Binder variants against a tail assembly chaperone

The surface that the binder covered on its target, a tail assembly chaperone, had three parts: a polar loop, a largely hydrophobic helix, and the neighbouring strands, which carried both nonpolar and acidic side chains.

The target sequence: MQHFIFNIDMTDGTEHRNVAATIADQVAFSTTRARHKWPTMQDDPLLFQNFLAFSALRRTGAFAGGWDDFAAQALAVELVEAADVDPTVPTTTAV

The starting design, a 65-residue minibinder: MNVKRVMHKFVSTRDLERYAGDPERIKRIFIRNVRADGELGERTKRVLIRNAKFFVTFYLWIENN

Predicted complex (target, then binder):
């Protein structure tokens, strides 16, 4: 399962750190893209990245505005890490 | 701007295949070639360099799925 982890800076100086976008956020992009006829994630990867960050912040309650508000207020979205299958965290499956 | 088009513009197909297990090296090659490009404006270079990690990571994710 692929997770994207972002650091996000807002124009008002607010910082969001280690924001995890999950499959739920990818599904939200797919649904929104189909409804609004946006480019695919392959044709506009920065839209995809920025929407993932937006969706994760909305889902966790850290941002309350709509997409247009986020797009106007986001200063930078930076990928920190993309987590793959085997995180080094708790040993419930790795033993 | 399409992720495959961007990646192949700045990283050769051979290098993408050879270094598929080394995203950091692909990123360094990508950044070097973006900086060296004679046609890009400064703002476009900054956007590409700032997002290089995402372009490389996403390209590799697409190619493995």
């Amino acid at each position: 399962m692929q997770h994207f982890i972002f650091n996000i800076d807002m124009t008002d100086g607010t910082e969001h750190r280690n924001v995890a976008a999950t499959i739920a956020d990818q599904v939200a992009f797919s649904t929104t893209r189909a409804r609004h006829k946006w480019p695919t994630m392959q044709d506009d990867p920065l839209l995809f990245q920025n929407f993932l960050a937006f969706s994760a912040l909305r889902r966790t309650g850290a941002f309350a505005g709509g997409w247009d508000d986020f797009a106007a207020q986001a200063l930078a979205v930076e990928l920190v890490e993309a987590a793959d299958v085997d995180p080094t965290v708790p040993t419930t499956t790795a033993v | 701007m399409n992720v495959k088009r961007v990646m192949h513009k700045f990283v050769s197909t051979r290098d993408l295949e050879r270094y598929a297990g080394d995203p950091e090296r692909i990123k360094r090659i990508f950044i070097r070639n973006v900086r060296a490009d004679g046609e890009l404006g400064e703002r476009t270079k900054r956007v590409l360099i700032r997002n290089a990690k995402f372009f490389v990571t996403f390209y590799l994710w697409i190619e493995n799925n």

The binder's first three residues lay against target loop residues Q42 and D43, while its fourth helix ran across target P45, L46 and F48 and strand residues F4 and L79. Every structure and outcome here was computed, and none was tested at the bench. Each variant was built on the baseline, the best design so far, and its changes were carried forward only if it became the new baseline.

1. N51Q and F58L changed the binder's fourth helix. N51 had touched target L46 and hydrogen-bonded to Q49, while F58 had rested on target M41, P45 and F48. Predicted affinity came out ahead of the start, and this became the baseline. The longer Q51 added a hydrogen bond to the target's V77 backbone. L58 gave up M41, while binder F54 reached target F48 and binder W61 reached target Q26. Either the extra bond or the repacking could have helped.

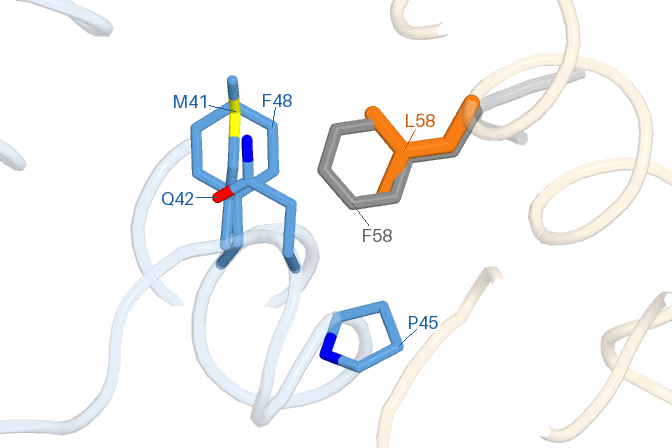
F58L beside target M41, Q42, P45 and F48, with the old side chain gray, the new one orange and target residues blue. The close-ups each come from a single predicted structure, whose polar contacts are dashed; the text counts only contacts that most of the models share.

2. Q51Y and W61V replaced that glutamine and a tryptophan that had spanned target Q2, F4, Q26, M41 and F48. The short version: far worse predicted binding. The binder could not be placed reliably. Valine was presumably too small to cover the tryptophan's patch, though the bulky tyrosine may have contributed.

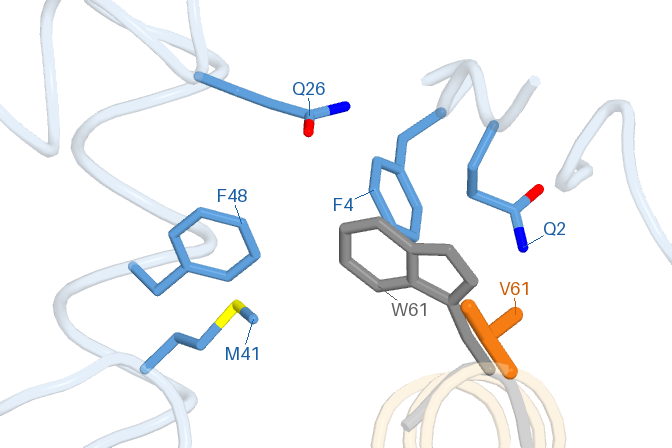
W61V laid onto the earlier design's pose, with target Q2, F4, Q26, M41 and F48.

3. N2R and I62Q altered both ends of the binder. N2 had hydrogen-bonded to target D43 and the Q42 backbone, and I62 had leaned on Q42. The computed call was binding greatly weakened relative to the baseline. No dependable arrangement emerged, so contacts could not show which change mattered.

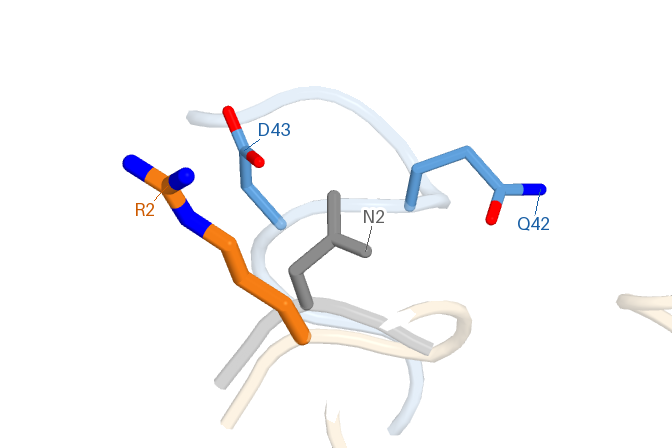
N2R with target Q42 and D43.

4. F55E put an acid in place of a binder ring that had covered target P45 and L46. Set against the baseline, modelled affinity came out far behind. E55 kept only P45, and binder Q51 lost its bond to target V77. This hydrophobic spot probably offered little to compensate for partly burying a charge.

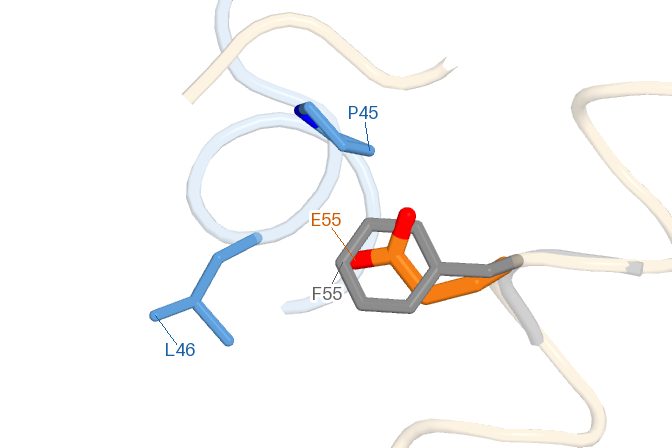
F55E beside target P45 and L46.

5. R50K and Q51S came together. Binder R50 had lacked a steady partner, whereas Q51 had engaged target L46, Q49 and V77. In short, binding was predicted to be about the same, and the baseline stayed. K50 formed a salt bridge with target E78, S51 only grazed the glutamine's partners, and nearby packing shifted. The new charge pair may have offset the lost hydrogen bonds.

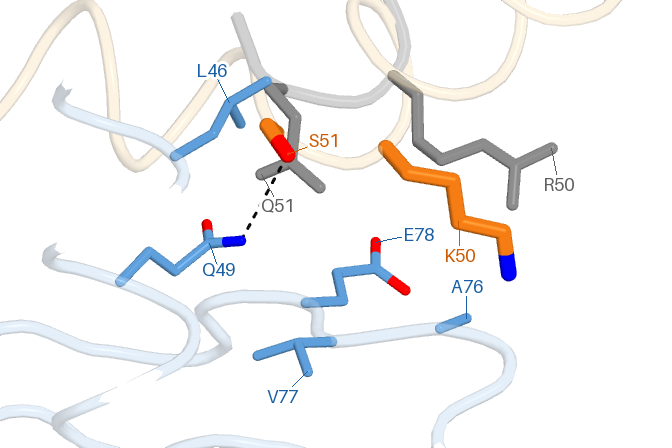
Q51S and R50K with target L46, Q49, A76, V77 and E78.

6. N2Y and W61L replaced the binder asparagine bonded to target Q42 and D43, and the tryptophan lying over target F4, M41, F48 and their neighbours. The prediction called binding much weaker than the baseline's. The complex had no trustworthy geometry. Leucine, though hydrophobic, may have lacked the necessary breadth, and tyrosine may have fitted the loop poorly.

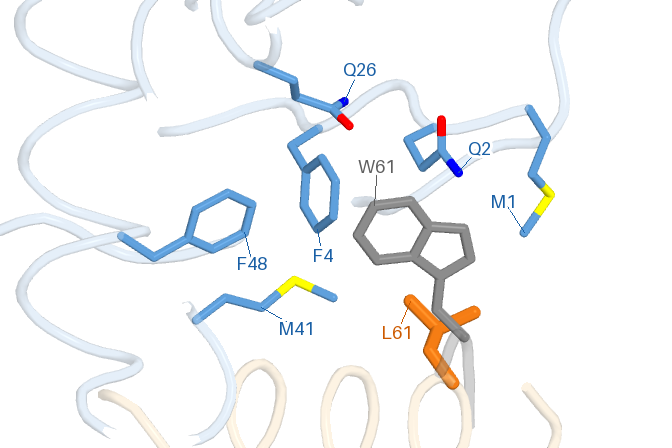
W61L among target M1, Q2, F4, Q26, M41 and F48.

7. V3I and K27R were conservative changes. Binder V3 had touched target Q42 and shared a backbone hydrogen bond with it, while binder K27 had made no lasting contact. Expected affinity came out ahead, giving a new baseline. I3 kept both interactions and also touched target P45, R27 stayed off the target, and binder K53 gained a salt bridge to target E81. Isoleucine perhaps filled the space better, but its effect was not isolated.

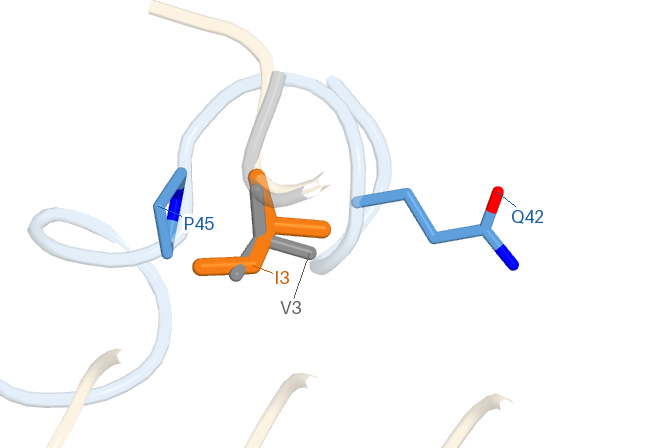
V3I beside target Q42 and P45.

8. N2H and K53V replaced the asparagine bonded to target Q42 and D43, and the lysine that had held target E81 and the V80 backbone. The short version was that binding was expected to be far worse. H2 still bonded to D43 but lost the Q42 backbone bond, and V53 merely brushed target L79. Losing polar links on both sides of the site was a plausible cause.

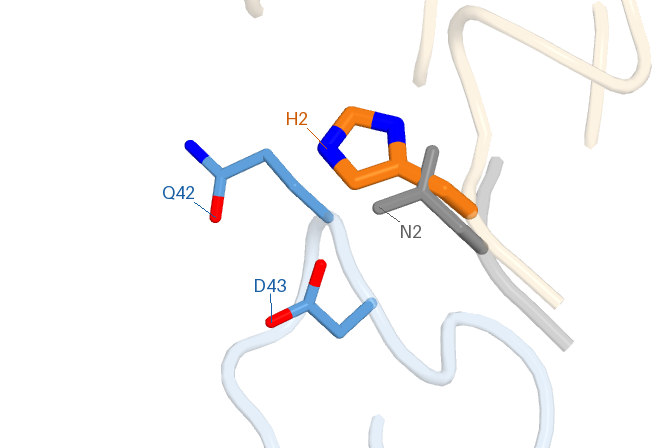
N2H with target Q42 and D43.

9. M1Y changed the binder's first residue, whose backbone had hydrogen-bonded to that of target D43. The computed call was weakened binding relative to the baseline. Y1 lay against target L46 without that bond, and binder K53 lost its salt bridge. Accommodating the ring may have drawn the terminus away from the loop.

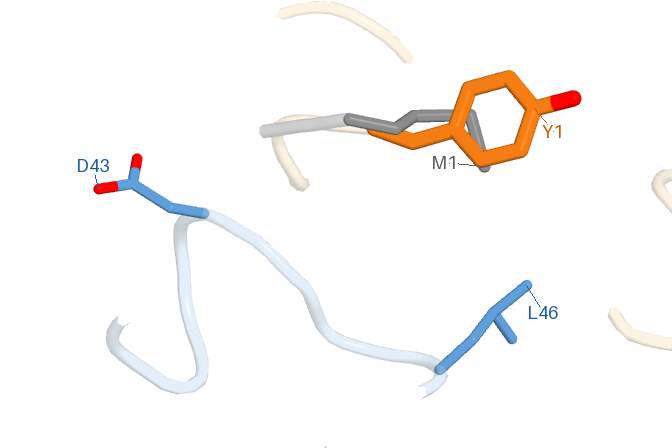
M1Y with target D43 and L46.

10. K53I and F55M exchanged the lysine linked to target V80 and E81, and the ring over target P45 and L46. Predicted affinity fell far behind the baseline's. I53 touched only target L79, and M55 only P45. Target E81 paired with binder R27 instead, but also sat near the like charge of binder E24. Hydrophobic character alone apparently could not replace the lost interactions.

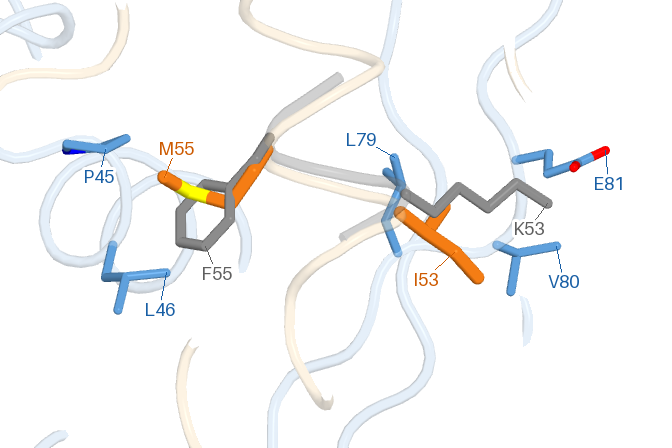
K53I and F55M with target P45, L46, L79, V80 and E81.

11. F55V, on its own, shortened the binder side chain that had covered target P45 and L46. In brief, much poorer binding was expected. V55 made no consistent contact, and the salt bridge from binder K53 to target E81 disappeared. Together with glutamate and methionine, valine suggested that this position needed a broad nonpolar face to reach both partners.

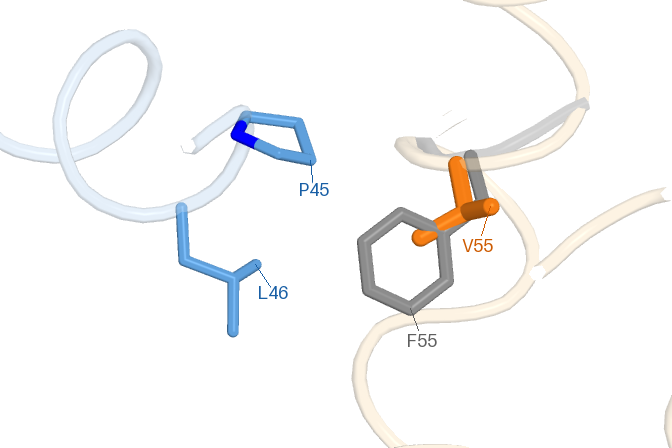
F55V beside target P45 and L46.

12. L40V trimmed a binder loop residue that had made no regular contact with the target. The prediction called binding improved, and this variant became the baseline. V40 also stayed clear of the target, and binder W61 lost target Q26. The contacts did not explain the gain, though an effect on the binder's own fold was possible.

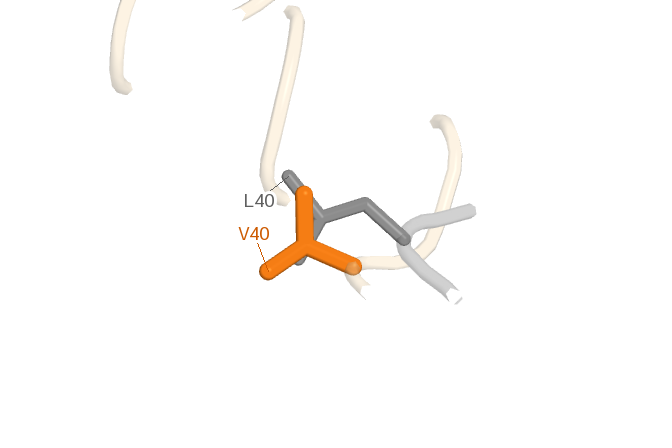
L40V, with no target residue close enough to be drawn.

13. K53R and L58S changed the lysine bonded to target V80 and E81, and the leucine seated on target P45 and F48. Against the baseline, computed affinity came out far behind. The binder's position was left uncertain. Since arginine preserved the charge, the likelier cause was a small polar serine facing a hydrophobic patch, although neither change was tried alone.

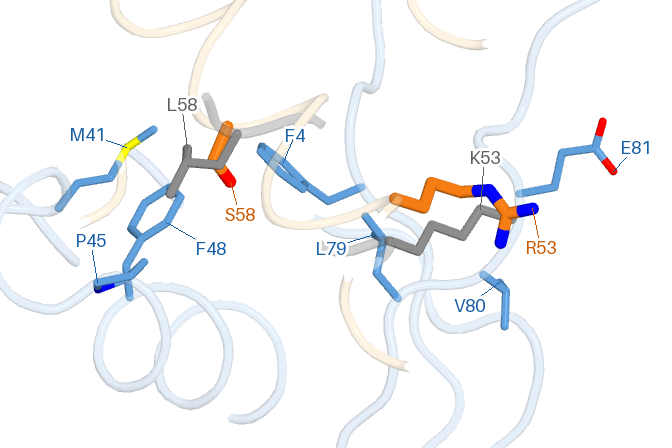
K53R and L58S with target F4, M41, P45, F48, L79, V80 and E81.

14. R50K and I62A replaced an arginine that by now rested against target E78 and the isoleucine on target Q42. The short version: binding was predicted to be far weaker. K50 only skimmed target A76, without the salt bridge of variant 5, and A62 scarcely reached Q42. Lysine had been tolerated in that earlier setting, so suspicion fell more on the alanine.

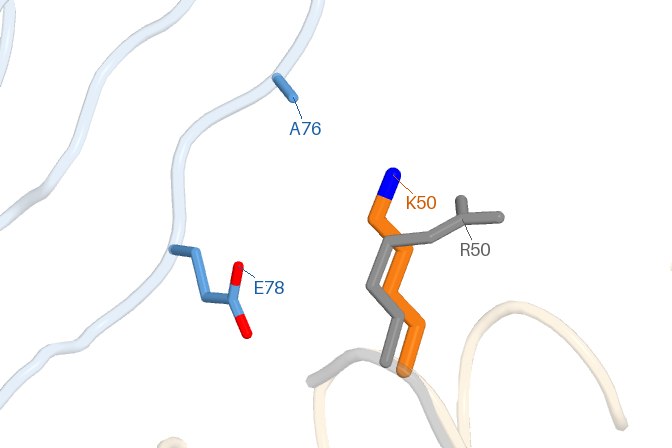
R50K with target A76 and E78.

15. F54L removed a central binder ring that had touched target F4, P45, F48, Q49 and L79. The modelled call was essentially unchanged binding, and the baseline stood. L54 met target P45, L46 and Q49, while binder L58 picked up target F4 and M41, and binder I3 also reached M41. Binder R50 and F55 lost target E78 and L46, respectively. Neighbours seemed able to cover for the smaller side chain.

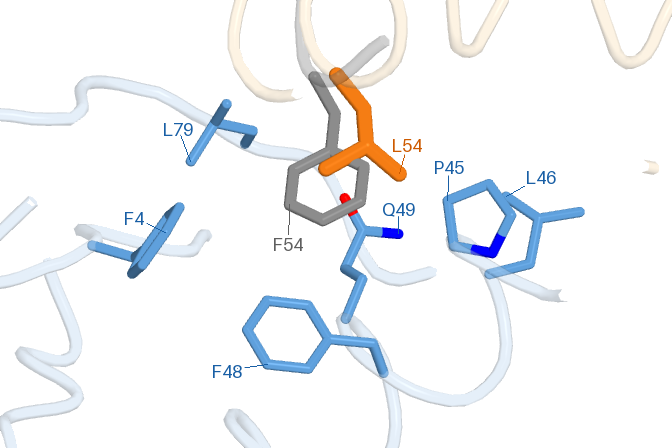
F54L among target F4, P45, L46, F48, Q49 and L79.

16. T57L and L58Y enlarged adjacent binder residues. T57 had touched target L79, and L58 target P45 and F48. Expected affinity trailed the baseline's by a wide margin. No convincing placement was found. Phenylalanine had fitted at position 58 in the start, so ring size alone was an unlikely explanation. The tyrosine hydroxyl, or crowding with L57, may have been responsible.

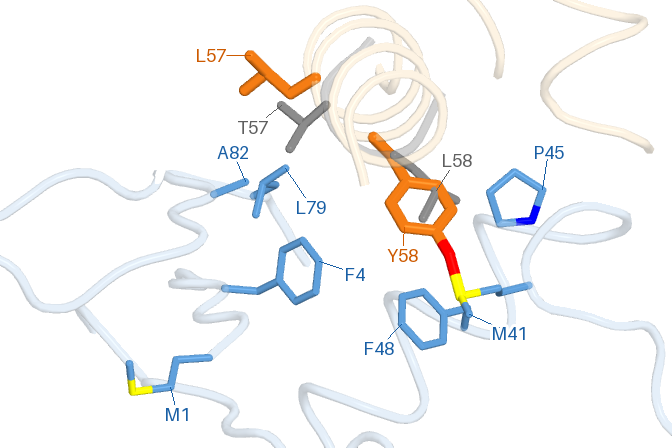
L58Y and T57L with target M1, F4, M41, P45, F48, L79 and A82.

17. I3V and I62A shortened two binder isoleucines. Both had touched target Q42, and I3 had also bonded to its backbone and met P45. Put briefly, far worse binding was predicted. V3 retained all those interactions, while A62 hardly met Q42 and binder R50 left target E78. As in variant 14, lost packing at position 62 looked the likeliest cause, though the return to valine could have added to it.

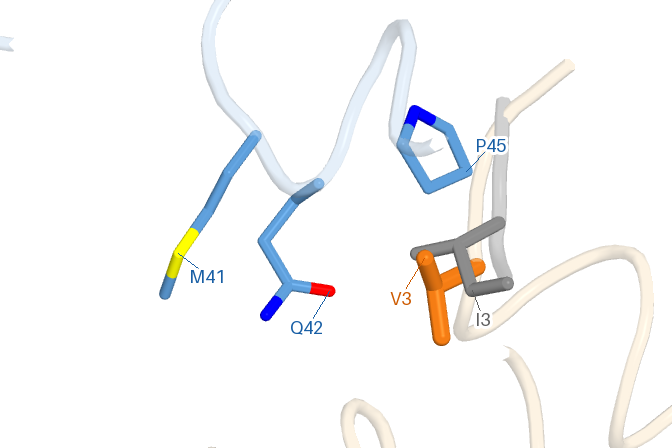
I3V beside target M41, Q42 and P45.

18. K53F and T57F put rings in place of the lysine bonded to target V80 and E81 and the threonine on target L79. The computed call was sharply weakened binding. F53 lay against target L79, V80 and E81, and F57 against target M1, F4 and L79. The lysine's polar bonds were gone, and binder F54 and W61 lost target F48 and M1, respectively. The added packing apparently could not repay those losses.

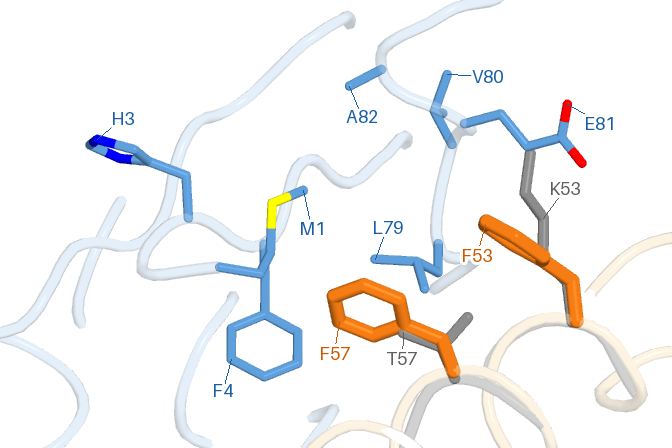
K53F and T57F with target M1, H3, F4, L79, V80, E81 and A82.

The best design overall was variant 12, which carried N51Q, F58L, V3I, K27R and L40V. It was predicted to bind far better than the start, with a confidently modelled interface.

Its sequence: MNIKRVMHKFVSTRDLERYAGDPERIRRIFIRNVRADGEVGERTKRVLIRQAKFFVTLYLWIENN

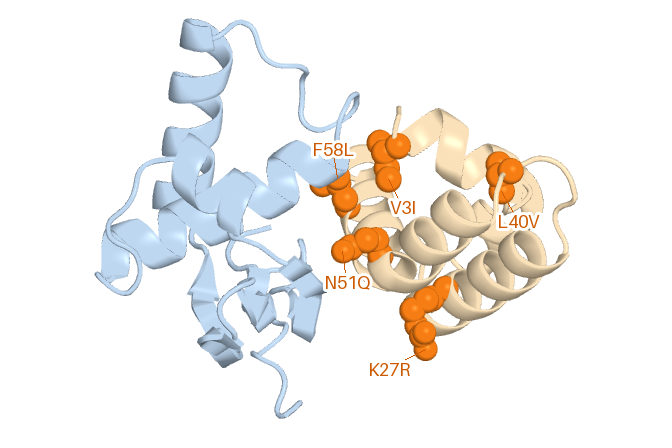
The whole final complex, with the target pale blue, the binder pale orange and side chains that differ from the start as orange spheres.

So what did this target want from a binder? The predictions favored a hydrophobic face on the fourth helix, laid over target F4, M41, P45, L46 and F48. The clearest case was binder F55, where single changes to a charged or smaller residue were very costly. Binder position 54 accepted phenylalanine or leucine. Paired changes, which gave less certain evidence, supported leucine at 58, a broad tryptophan at 61 and isoleucine at 62.

Around that face, the predictions favored well-placed polar bonds. Binder M1, N2 and I3 held the target's Q42 and D43 loop, largely through backbone hydrogen bonds, and binder K53 tied down target V80 and E81. Binder Q51 bridged target Q49 and V77, although serine was tolerated there alongside K50. Away from the interface, valine was preferred at binder position 40. The things to avoid were small or polar replacements at binder positions 55, 58 and 62, a smaller residue at 61, bulkier residues at 1, 2 and 57, and trading the polar bonds of K53 for more hydrophobic surface.